The target is an RloB-like protein from bacteria.

Target sequence: MEQRELNKEEEEKYFPLPSKSPKLKNDEGTREMGELYPFLISGGTNTERYYFTHINDTTKYKFNIRPEYFSDESNYTEAFPKRINEVLKTNNDVKIFCVFDWDTIYGDDAKLKKHNCFKKQFKKEVSNGTVIICPSMPSIEYWFLLHFKNNTSLLKNYGEVSQLLAPYLRPCFPNSSPNKLKKLLKSEKYVSNPQWVRNLCAEGRLEKAIQRAEENILKAEKENDLENQSYSYVYKIFQTDKHNETLKWIKWIKWILQFLALASCFFIMM

Starting binder: MIDFSSPDFEIMRQMLEPDGLKSLEELYERGKARFRQIEDVEDAEEYLRDYERELGDDATGRFNISALKEVIAEFKA

Co-folded model of the target and the binder:
Amino acid sequence: MEQRELNKEEEEKYFPLPSKSPKLKNDEGTREMGELYPFLISGGTNTERYYFTHINDTTKYKFNIRPEYFSDESNYTEAFPKRINEVLKTNNDVKIFCVFDWDTIYGDDAKLKKHNCFKKQFKKEVSNGTVIICPSMPSIEYWFLLHFKNNTSLLKNYGEVSQLLAPYLRPCFPNSSPNKLKKLLKSEKYVSNPQWVRNLCAEGRLEKAIQRAEENILKAEKENDLENQSYSYVYKIFQTDKHNETLKWIKWIKWILQFLALASCFFIMM
Amino acid sequence: MIDFSSPDFEIMRQMLEPDGLKSLEELYERGKARFRQIEDVEDAEEYLRDYERELGDDATGRFNISALKEVIAEFKA
């Protein structure tokens, strides 16, 4: 008889890990875990995690996905503190993106309180840009929709988003009614195949999604209108190259200041 | 080849029974599948040294060390 899936406690029991993680492969070749590669902590379902795995494997955008394994368990925002601390324990000068669906928090005072406690716990890391909170309202599927069309309306849940998204995904899904298309997007058998992500990103659609998400958020923030629309902060993950340039300049400036300090000490001693 | 009936794995077999798990071989193959995701043999050998140093005293550690050694051998084949 085949062995059932392990729960989290059993995973830790039977697959204990050393303190340092190894470098892992992807389909595009080997990748070193460098200080410039950001971490992505996924709080979503298999669909969310497969999307980012396929982005990592099929595009120029590279990041270290946490947790390192696939699981049927949902990844709760309560797990984020442990995963952030695990990354910070072994990594310096790192950027960590926390990705999660906002619809489960929206309208639930207990979950909002837990989210606010999480933000308070990491207030320093959020304010200095080490930790970047990337919610999608209602869910990651809204981010997928932005690959195909712009939207500034409030879509309150997965059902409303998936109705708009389904026509664009139909060519990637076999032999499907509209209701079956919604179910297939949730199916591990289908989403584990990278083709739907290749289709999302084809013909410049990823770059369009980034532009749409950013422009919509900047306008909504300026007009104090974010509460009245759907949005996705996932676009920030794809702007790491801009952040990496800033880090290079900061390191260069620190080196110059160290050199100038040494030169000043020499002149004083003369 | 690993002999899962070996006395060396008796502690692992005893740990599985209370959890209702039946197959050391299935668990071992899951471990190997995870280790095959390591970038290359050099990184796998470094990871093996960390495993041996940190977890070599535990039965579950030795079980996974054995799996990792097999994957390293696969990389070298």
């Amino acid at each position: 008889m085949e062995q059932r899936e392990l729960n989290k406690e059993e995973e830790e029991k039977y697959f204990p890990l050393p303190s340092k993680s190894p470098k892992l492969k992807n389909d595009e070749g080997t990748r070193e875990m460098g200080e410039l590669y950001p971490f992505l902590i996924s709080g979503g379902t298999n669909t969310e995690r497969y999307y980012f795995t396929h982005i990592n494997d099929t595009t120029k955008y590279k990041f270290n996905i946490r947790p390192e394994y696939f699981s049927d368990e949902s990844n709760y925002t309560e797990a984020f503190p442990k995963r952030i601390n695990e990354v910070l324990k072994t990594n310096n000068d790192v950027k960590i993106f926390c990705v999660f669906d906002w619809d489960t928090i929206y309208g639930d005072d207990a979950k909002l309180k837990k989210h606010n406690c999480f933000k308070k716990q990491f207030k320093k890391e959020v304010s200095n840009g080490t930790v970047i909170i990337c919610p999608s309202m209602p869910s990651i599927e809204y981010w997928f929709l932005l690959h195909f069309k712009n939207n500034t309306s409030l879509l309150k849940n997965y059902g409303e988003v998936s109705q708009l998204l389904a026509p664009y995904l139909r060519p990637c899904f076999p032999n499907s009614s509209p209701n079956k298309l919604k179910k297939l997007l949730k199916s591990e058998k289908y989403v584990s195949n990278p083709q739907w992500v290749r289709n999302l990103c084809a013909e410049g659609r990823l770059e369009k999604a980034i532009q749409r998400a950013e422009e919509n958020i900047l306008k909504a923030e300026k007009e104090n209108d974010l509460e009245n629309q759907s949005y996705s902060y996932v676009y920030k993950i794809f702007q790491t190259d801009k952040h990496n340039e800033t880090l290079k300049w900061i390191k260069w400036i620190k080196w110059i200041l160290q050199f100038l300090a040494l030169a000043s000490c020499f002149f004083i001693m003369m | 080849m690993i002999d899962f009936s070996s006395p060396d794995f008796e502690i692992m077999r005893q740990m599985l029974e209370p959890d209702g798990l039946k197959s050391l071989e299935e668990l071992y193959e899951r471990g190997k599948a995870r280790f095959r995701q390591i970038e290359d043999v050099e990184d796998a050998e470094e990871y093996l040294r960390d495993y041996e140093r940190e977890l070599g005293d535990d039965a579950t550690g030795r079980f996974n060390i054995s799996a990792l050694k097999e994957v390293i051998a696969e990389f070298k084949a």

All structures and outcomes here are computed predictions, not measurements.

## Design 1: Ala59 to Val

Problem: The starting binder has no reliably modelled placement, so the contacts of its helix 4 residue Ala59 are unknown. Does Ala59 to Val leave predicted binding unchanged?

Solution: No, predicted binding goes up, and the edit is kept. Val59 makes no consistent target contact, so its contacts do not explain the gain.

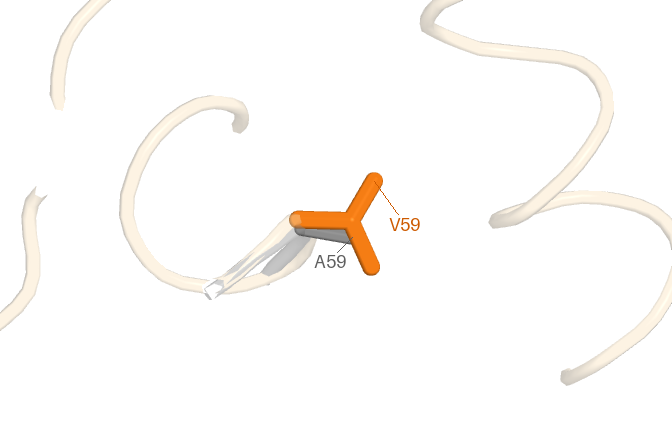
Ala59 to Val, with the old side chain gray and the new orange; target residues, otherwise blue, are too distant to appear. Only one of the repeated predictions is pictured each time, with dashes for its possible hydrogen bonds; the description keeps to bonds found in a majority of the models.

## Design 2: Glu39 to Val

Problem: Binder loop residue Glu39 meets target Lys23 through packing, a salt bridge and a backbone hydrogen bond, but lies near the target's like-charged Glu28. Does Glu39 to Val improve modelled complementarity?

Solution: No, predicted binding is about the same, and Glu39 stays. Valine retains the packing and backbone bond; losing both an attraction and a repulsion may even out.

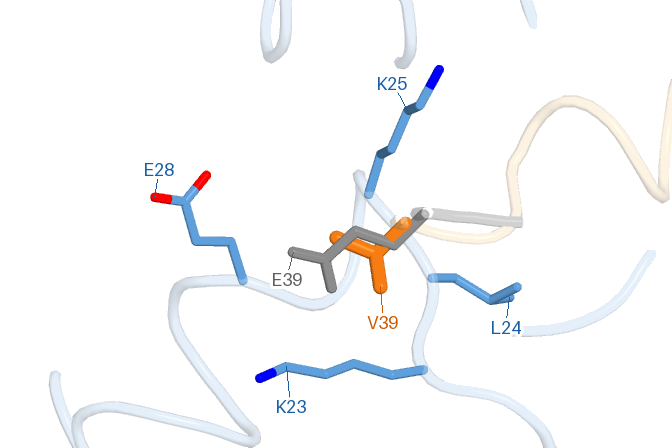
Glu39 to Val, with target Lys23, Leu24, Lys25 and Glu28.

## Design 3: Asp43 to Ser

Problem: Asp43, in binder helix 3, only grazes target Lys23. Is the effect of Asp43 to Ser on predicted affinity positive, negative, or null?

Solution: Essentially null, so Asp43 stays. Serine brushes target Pro22 and Lys23, and the charge here seems to matter little.

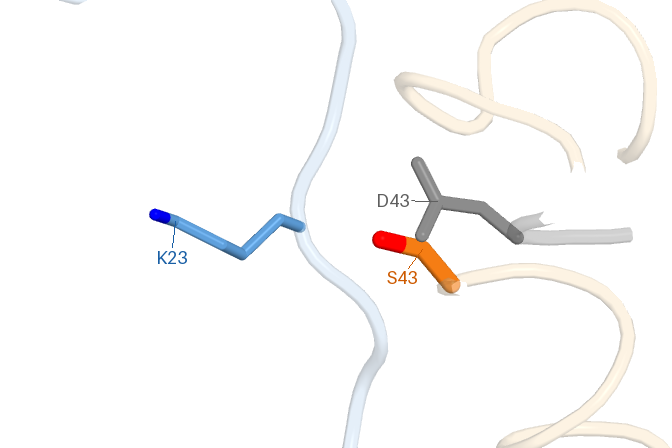
Asp43 to Ser, beside target Lys23.

## Design 4: Asp43 to Trp

Problem: Would Asp43 to Trp, at the same glancing contact with target Lys23, be a step backward for this binder?

Solution: Yes, predicted binding worsens sharply, and the edit is dropped. The binder has no dependable placement, perhaps because this site cannot accommodate a large ring.

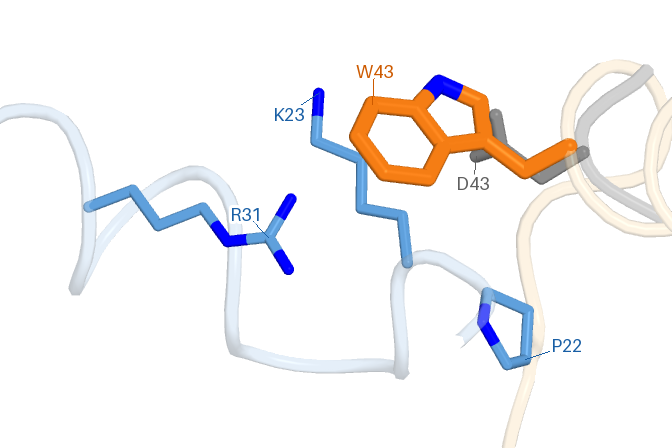
Asp43 to Trp, with target Pro22, Lys23 and Arg31.

## Design 5: Asp43 to Tyr

Problem: Asp43 to Tyr puts a hydroxyl-bearing ring where the binder skims target Lys23. How does this variant stack up against the best design so far?

Solution: Far behind on predicted binding, with its placement uncertain. Since serine is tolerated and both aromatics are not, bulk is the likely problem.

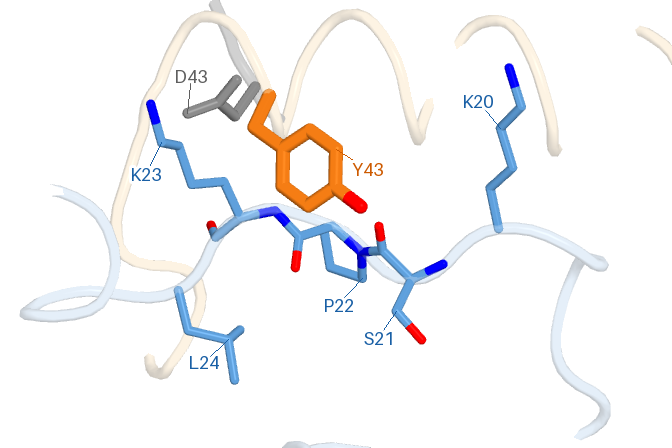
Asp43 to Tyr, with target Lys20 through Leu24.

## Design 6: Leu21 to Glu

Problem: Binder loop residue Leu21 nestles against target Gln3, Arg4, Leu6 and Tyr14. Does Leu21 to Glu leave predicted binding unchanged?

Solution: No, predicted binding goes down, and Leu21 stays. No clear binding arrangement emerges; a charge probably suits the greasy surface of target Leu6 and Tyr14 poorly.

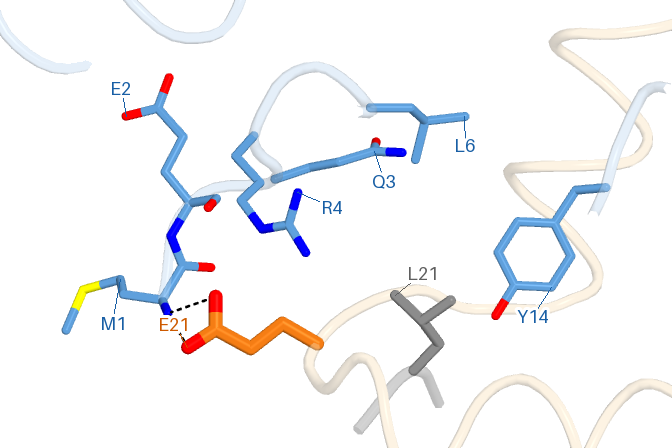
Leu21 to Glu, with target Gln3, Arg4, Leu6 and Tyr14.

## Design 7: Leu27 to Thr

Problem: Leu27, in binder helix 2, rests against target Leu6, Tyr14 and Phe15. Does Leu27 to Thr improve the modelled fit?

Solution: No, predicted binding worsens greatly, leaving no trustworthy contacts to inspect. Threonine is shorter, more polar and less suited to helices, so it probably covers this hydrophobic patch badly.

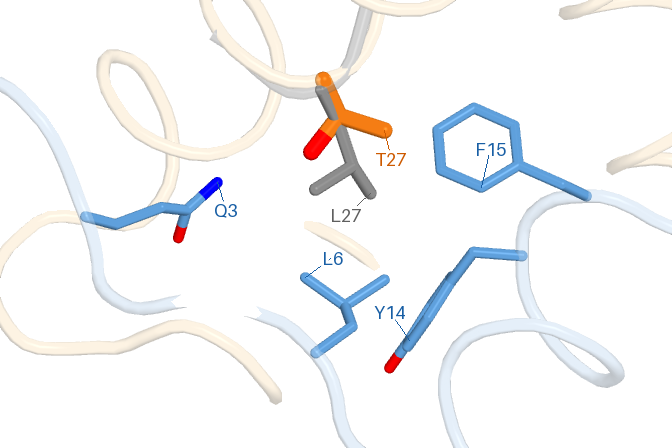
Leu27 to Thr, with target Gln3, Leu6, Tyr14 and Phe15.

## Design 8: Asp50 to Tyr

Problem: Asp50, in binder helix 3, lies against target Pro18. Is the effect of Asp50 to Tyr on computed affinity positive, negative, or null?

Solution: Strongly negative, so Asp50 stays. The binder cannot be placed reliably. Aromatic rings often stack well on proline, but there may be too little room here.

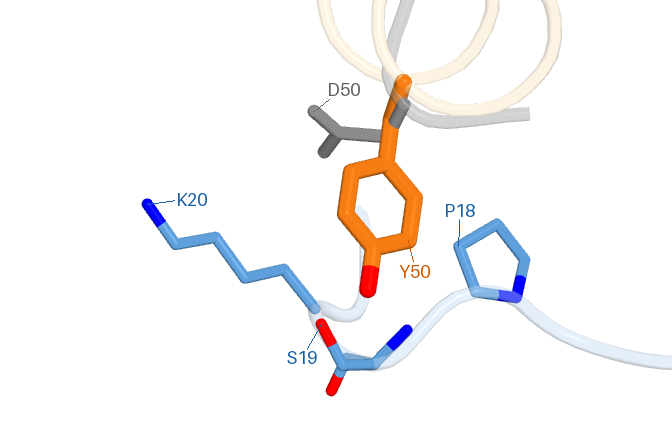
Asp50 to Tyr, with target Pro18, Ser19 and Lys20.

## Design 9: Asp58 to Ser

Problem: Binder loop residue Asp58 has no persistent target contact. Would Asp58 to Ser be a step backward?

Solution: No, it is a large step forward in predicted binding, and it is kept alongside Val59. Ser58 touches target Asn56. Binder Gln14 gains a hydrogen bond to target Arg198, and binder Met15 meets target Thr58. Binder Arg34 trades target Phe70 and Glu188 for Trp252. Removing a negative charge near target Asp57 may let the binder settle more favorably.

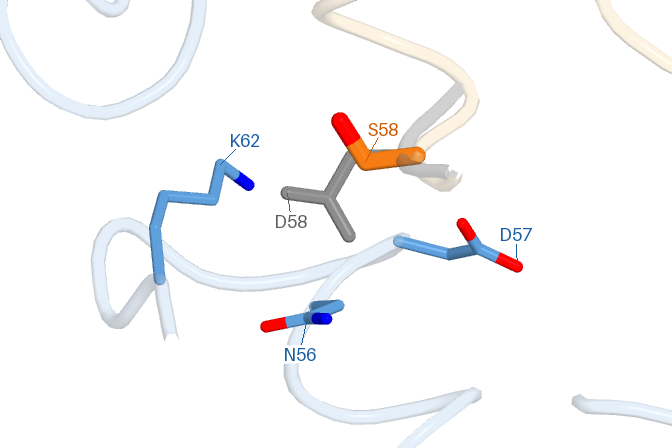
Asp58 to Ser, with target Asn56, Asp57 and Lys62.

## Design 10: Lys22 to Leu

Problem: Binder loop residue Lys22 hydrogen-bonds through its backbone to target Gln3. How does Lys22 to Leu compare with the best design so far?

Solution: It falls far behind on predicted binding. Leucine contacts target Met1 and Glu2, and binder Asp19 gains packing with target Tyr14. However, binder positions 21 to 23 lose their contacts with target Gln3, suggesting that the new packing cannot replace this anchoring.

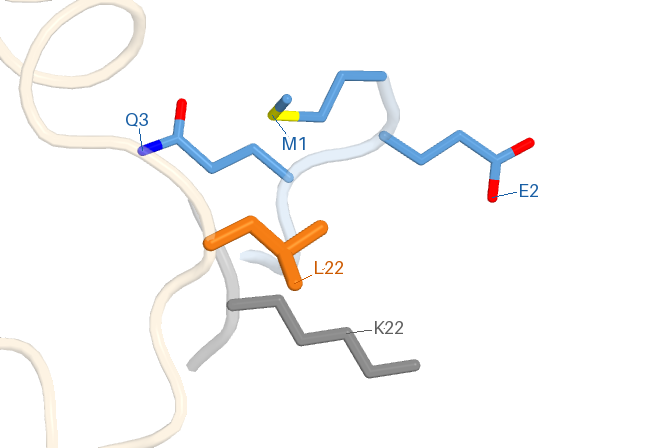
Lys22 to Leu, with target Met1, Glu2 and Gln3.

## Design 11: Arg34 to Glu

Problem: Arg34, in binder helix 2, forms a salt bridge with target Glu11 and leans on target Phe15, Trp252 and Trp255. Does Arg34 to Glu leave expected binding unchanged?

Solution: No, expected binding drops steeply, and the docking becomes uncertain. Reversing the charge probably turns attraction to target Glu11 into repulsion, while sacrificing arginine's long packing surface.

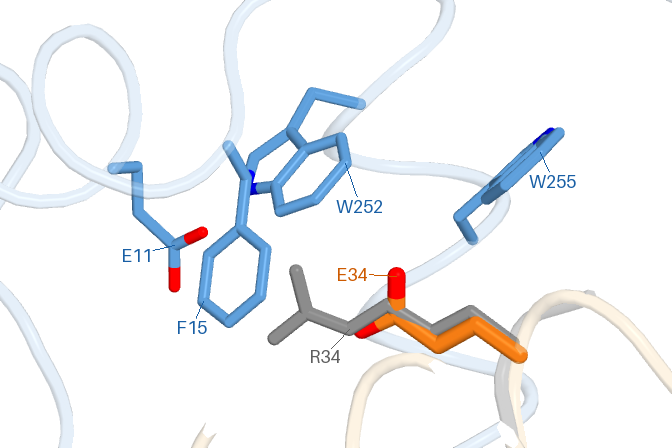
Arg34 to Glu, with target Glu11, Phe15, Trp252 and Trp255.

## Design 12: Ile11 to Asp

Problem: Ile11, in binder helix 1, sits against target Pro194. Does Ile11 to Asp improve modelled complementarity?

Solution: No, predicted binding worsens. Aspartate finds no lasting partner, and binder Arg34 and Tyr47 lose target Trp252 and Trp255, respectively. A short, charged side chain is probably a poor match for proline's nonpolar ring.

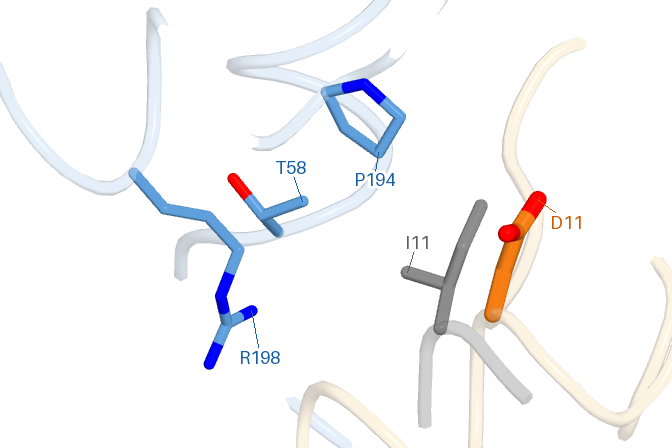
Ile11 to Asp, with target Thr58, Pro194 and Arg198.

## Design 13: Tyr51 to Glu

Problem: Tyr51, in binder helix 3, hydrogen-bonds to the backbone of target Pro16 and presses against target Pro18. Is the effect of Tyr51 to Glu on predicted affinity positive, negative, or null?

Solution: Strongly negative, with no convincing complex. Glutamate offers neither a ring nor a hydroxyl donor, so it likely forfeits both interactions.

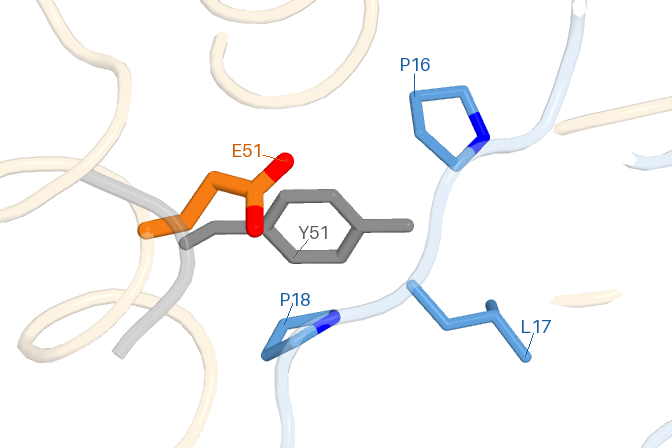
Tyr51 to Glu, with target Pro16, Leu17 and Pro18.

## Design 14: Glu54 to Thr

Problem: Glu54, in binder helix 3, touches target Pro18, Ser19 and Leu36, hydrogen-bonding to that serine's backbone and side chain. Would Glu54 to Thr be a step backward?

Solution: Yes, predicted binding is much worse. Threonine only skims target Pro18, Ser19, Tyr37 and Asn64, and is apparently too short to keep those bonds. Binder Tyr47 also loses target Trp255. New hydrogen bonds from binder Asp50 to the target backbone, and a salt bridge from binder Glu39 to target Lys23, do not compensate.

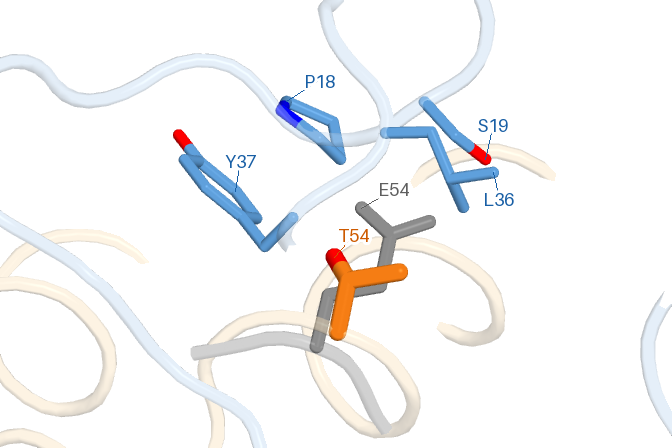
Glu54 to Thr, with target Pro18, Ser19, Leu36 and Tyr37.

## Design 15: Pro18 to Val

Problem: The binder's own Pro18, in helix 1, has no regular target contact. How does Pro18 to Val stack up against the best design so far?

Solution: Ahead on predicted binding, so the edit is kept. Valine also lacks a steady partner, but the backbone of binder Leu16 gains a hydrogen bond to target Tyr14, while binder Glu26 loses some contacts with target Glu2 and Gln3. The benefit may be indirect, with proline's removal relaxing the helix.

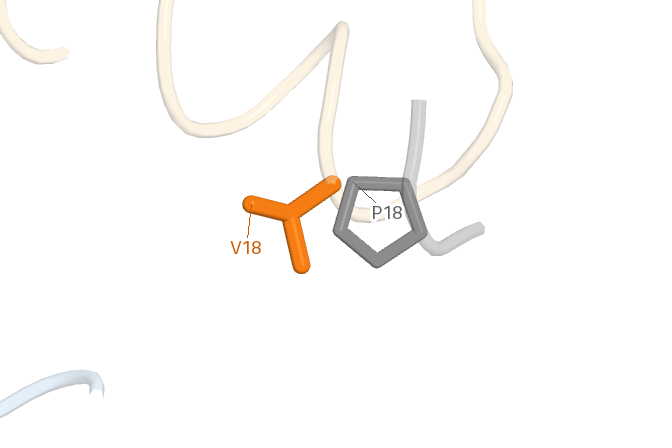
Pro18 to Val, with no target residue near enough to draw.

## What the predictions favor

The best design overall combines Ala59 to Val, Asp58 to Ser and Pro18 to Val. Its interface is confidently modelled, and its predicted binding is far better than the starting binder's.

Final binder: MIDFSSPDFEIMRQMLEVDGLKSLEELYERGKARFRQIEDVEDAEEYLRDYERELGDSVTGRFNISALKEVIAEFKA

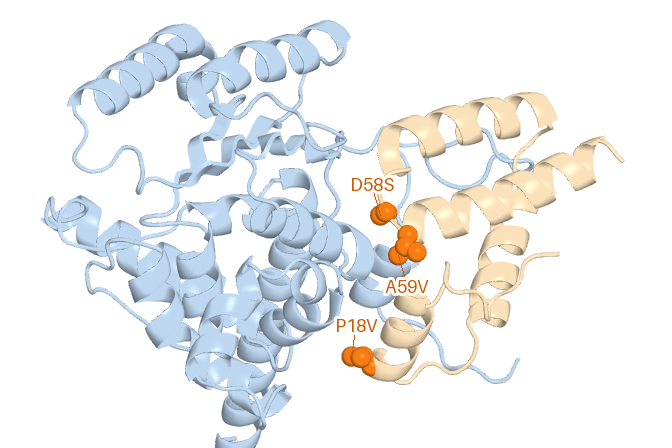
The final complex, with the target pale blue, the binder pale orange and the edited side chains as orange spheres.

The predictions favor hydrophobic binder residues on nonpolar target surfaces: Leu21 and Leu27 against target Leu6 and Tyr14, and Ile11 against target Pro194. They also favor side chains that both pack and reach a polar partner: positive Arg34 for target Glu11, aromatic Tyr51 for the backbone of target Pro16, and long, acidic Glu54 for target Ser19.

Elsewhere on the binder, they prefer small, neutral serine at 58, valine at 18 and 59, and lysine over leucine at 22. Valine at 39 and serine at 43 are tolerated. They argue against aromatics at 43, tyrosine at 50, acids at 11, 21, 34 or 51, and shortening 27 or 54 to threonine.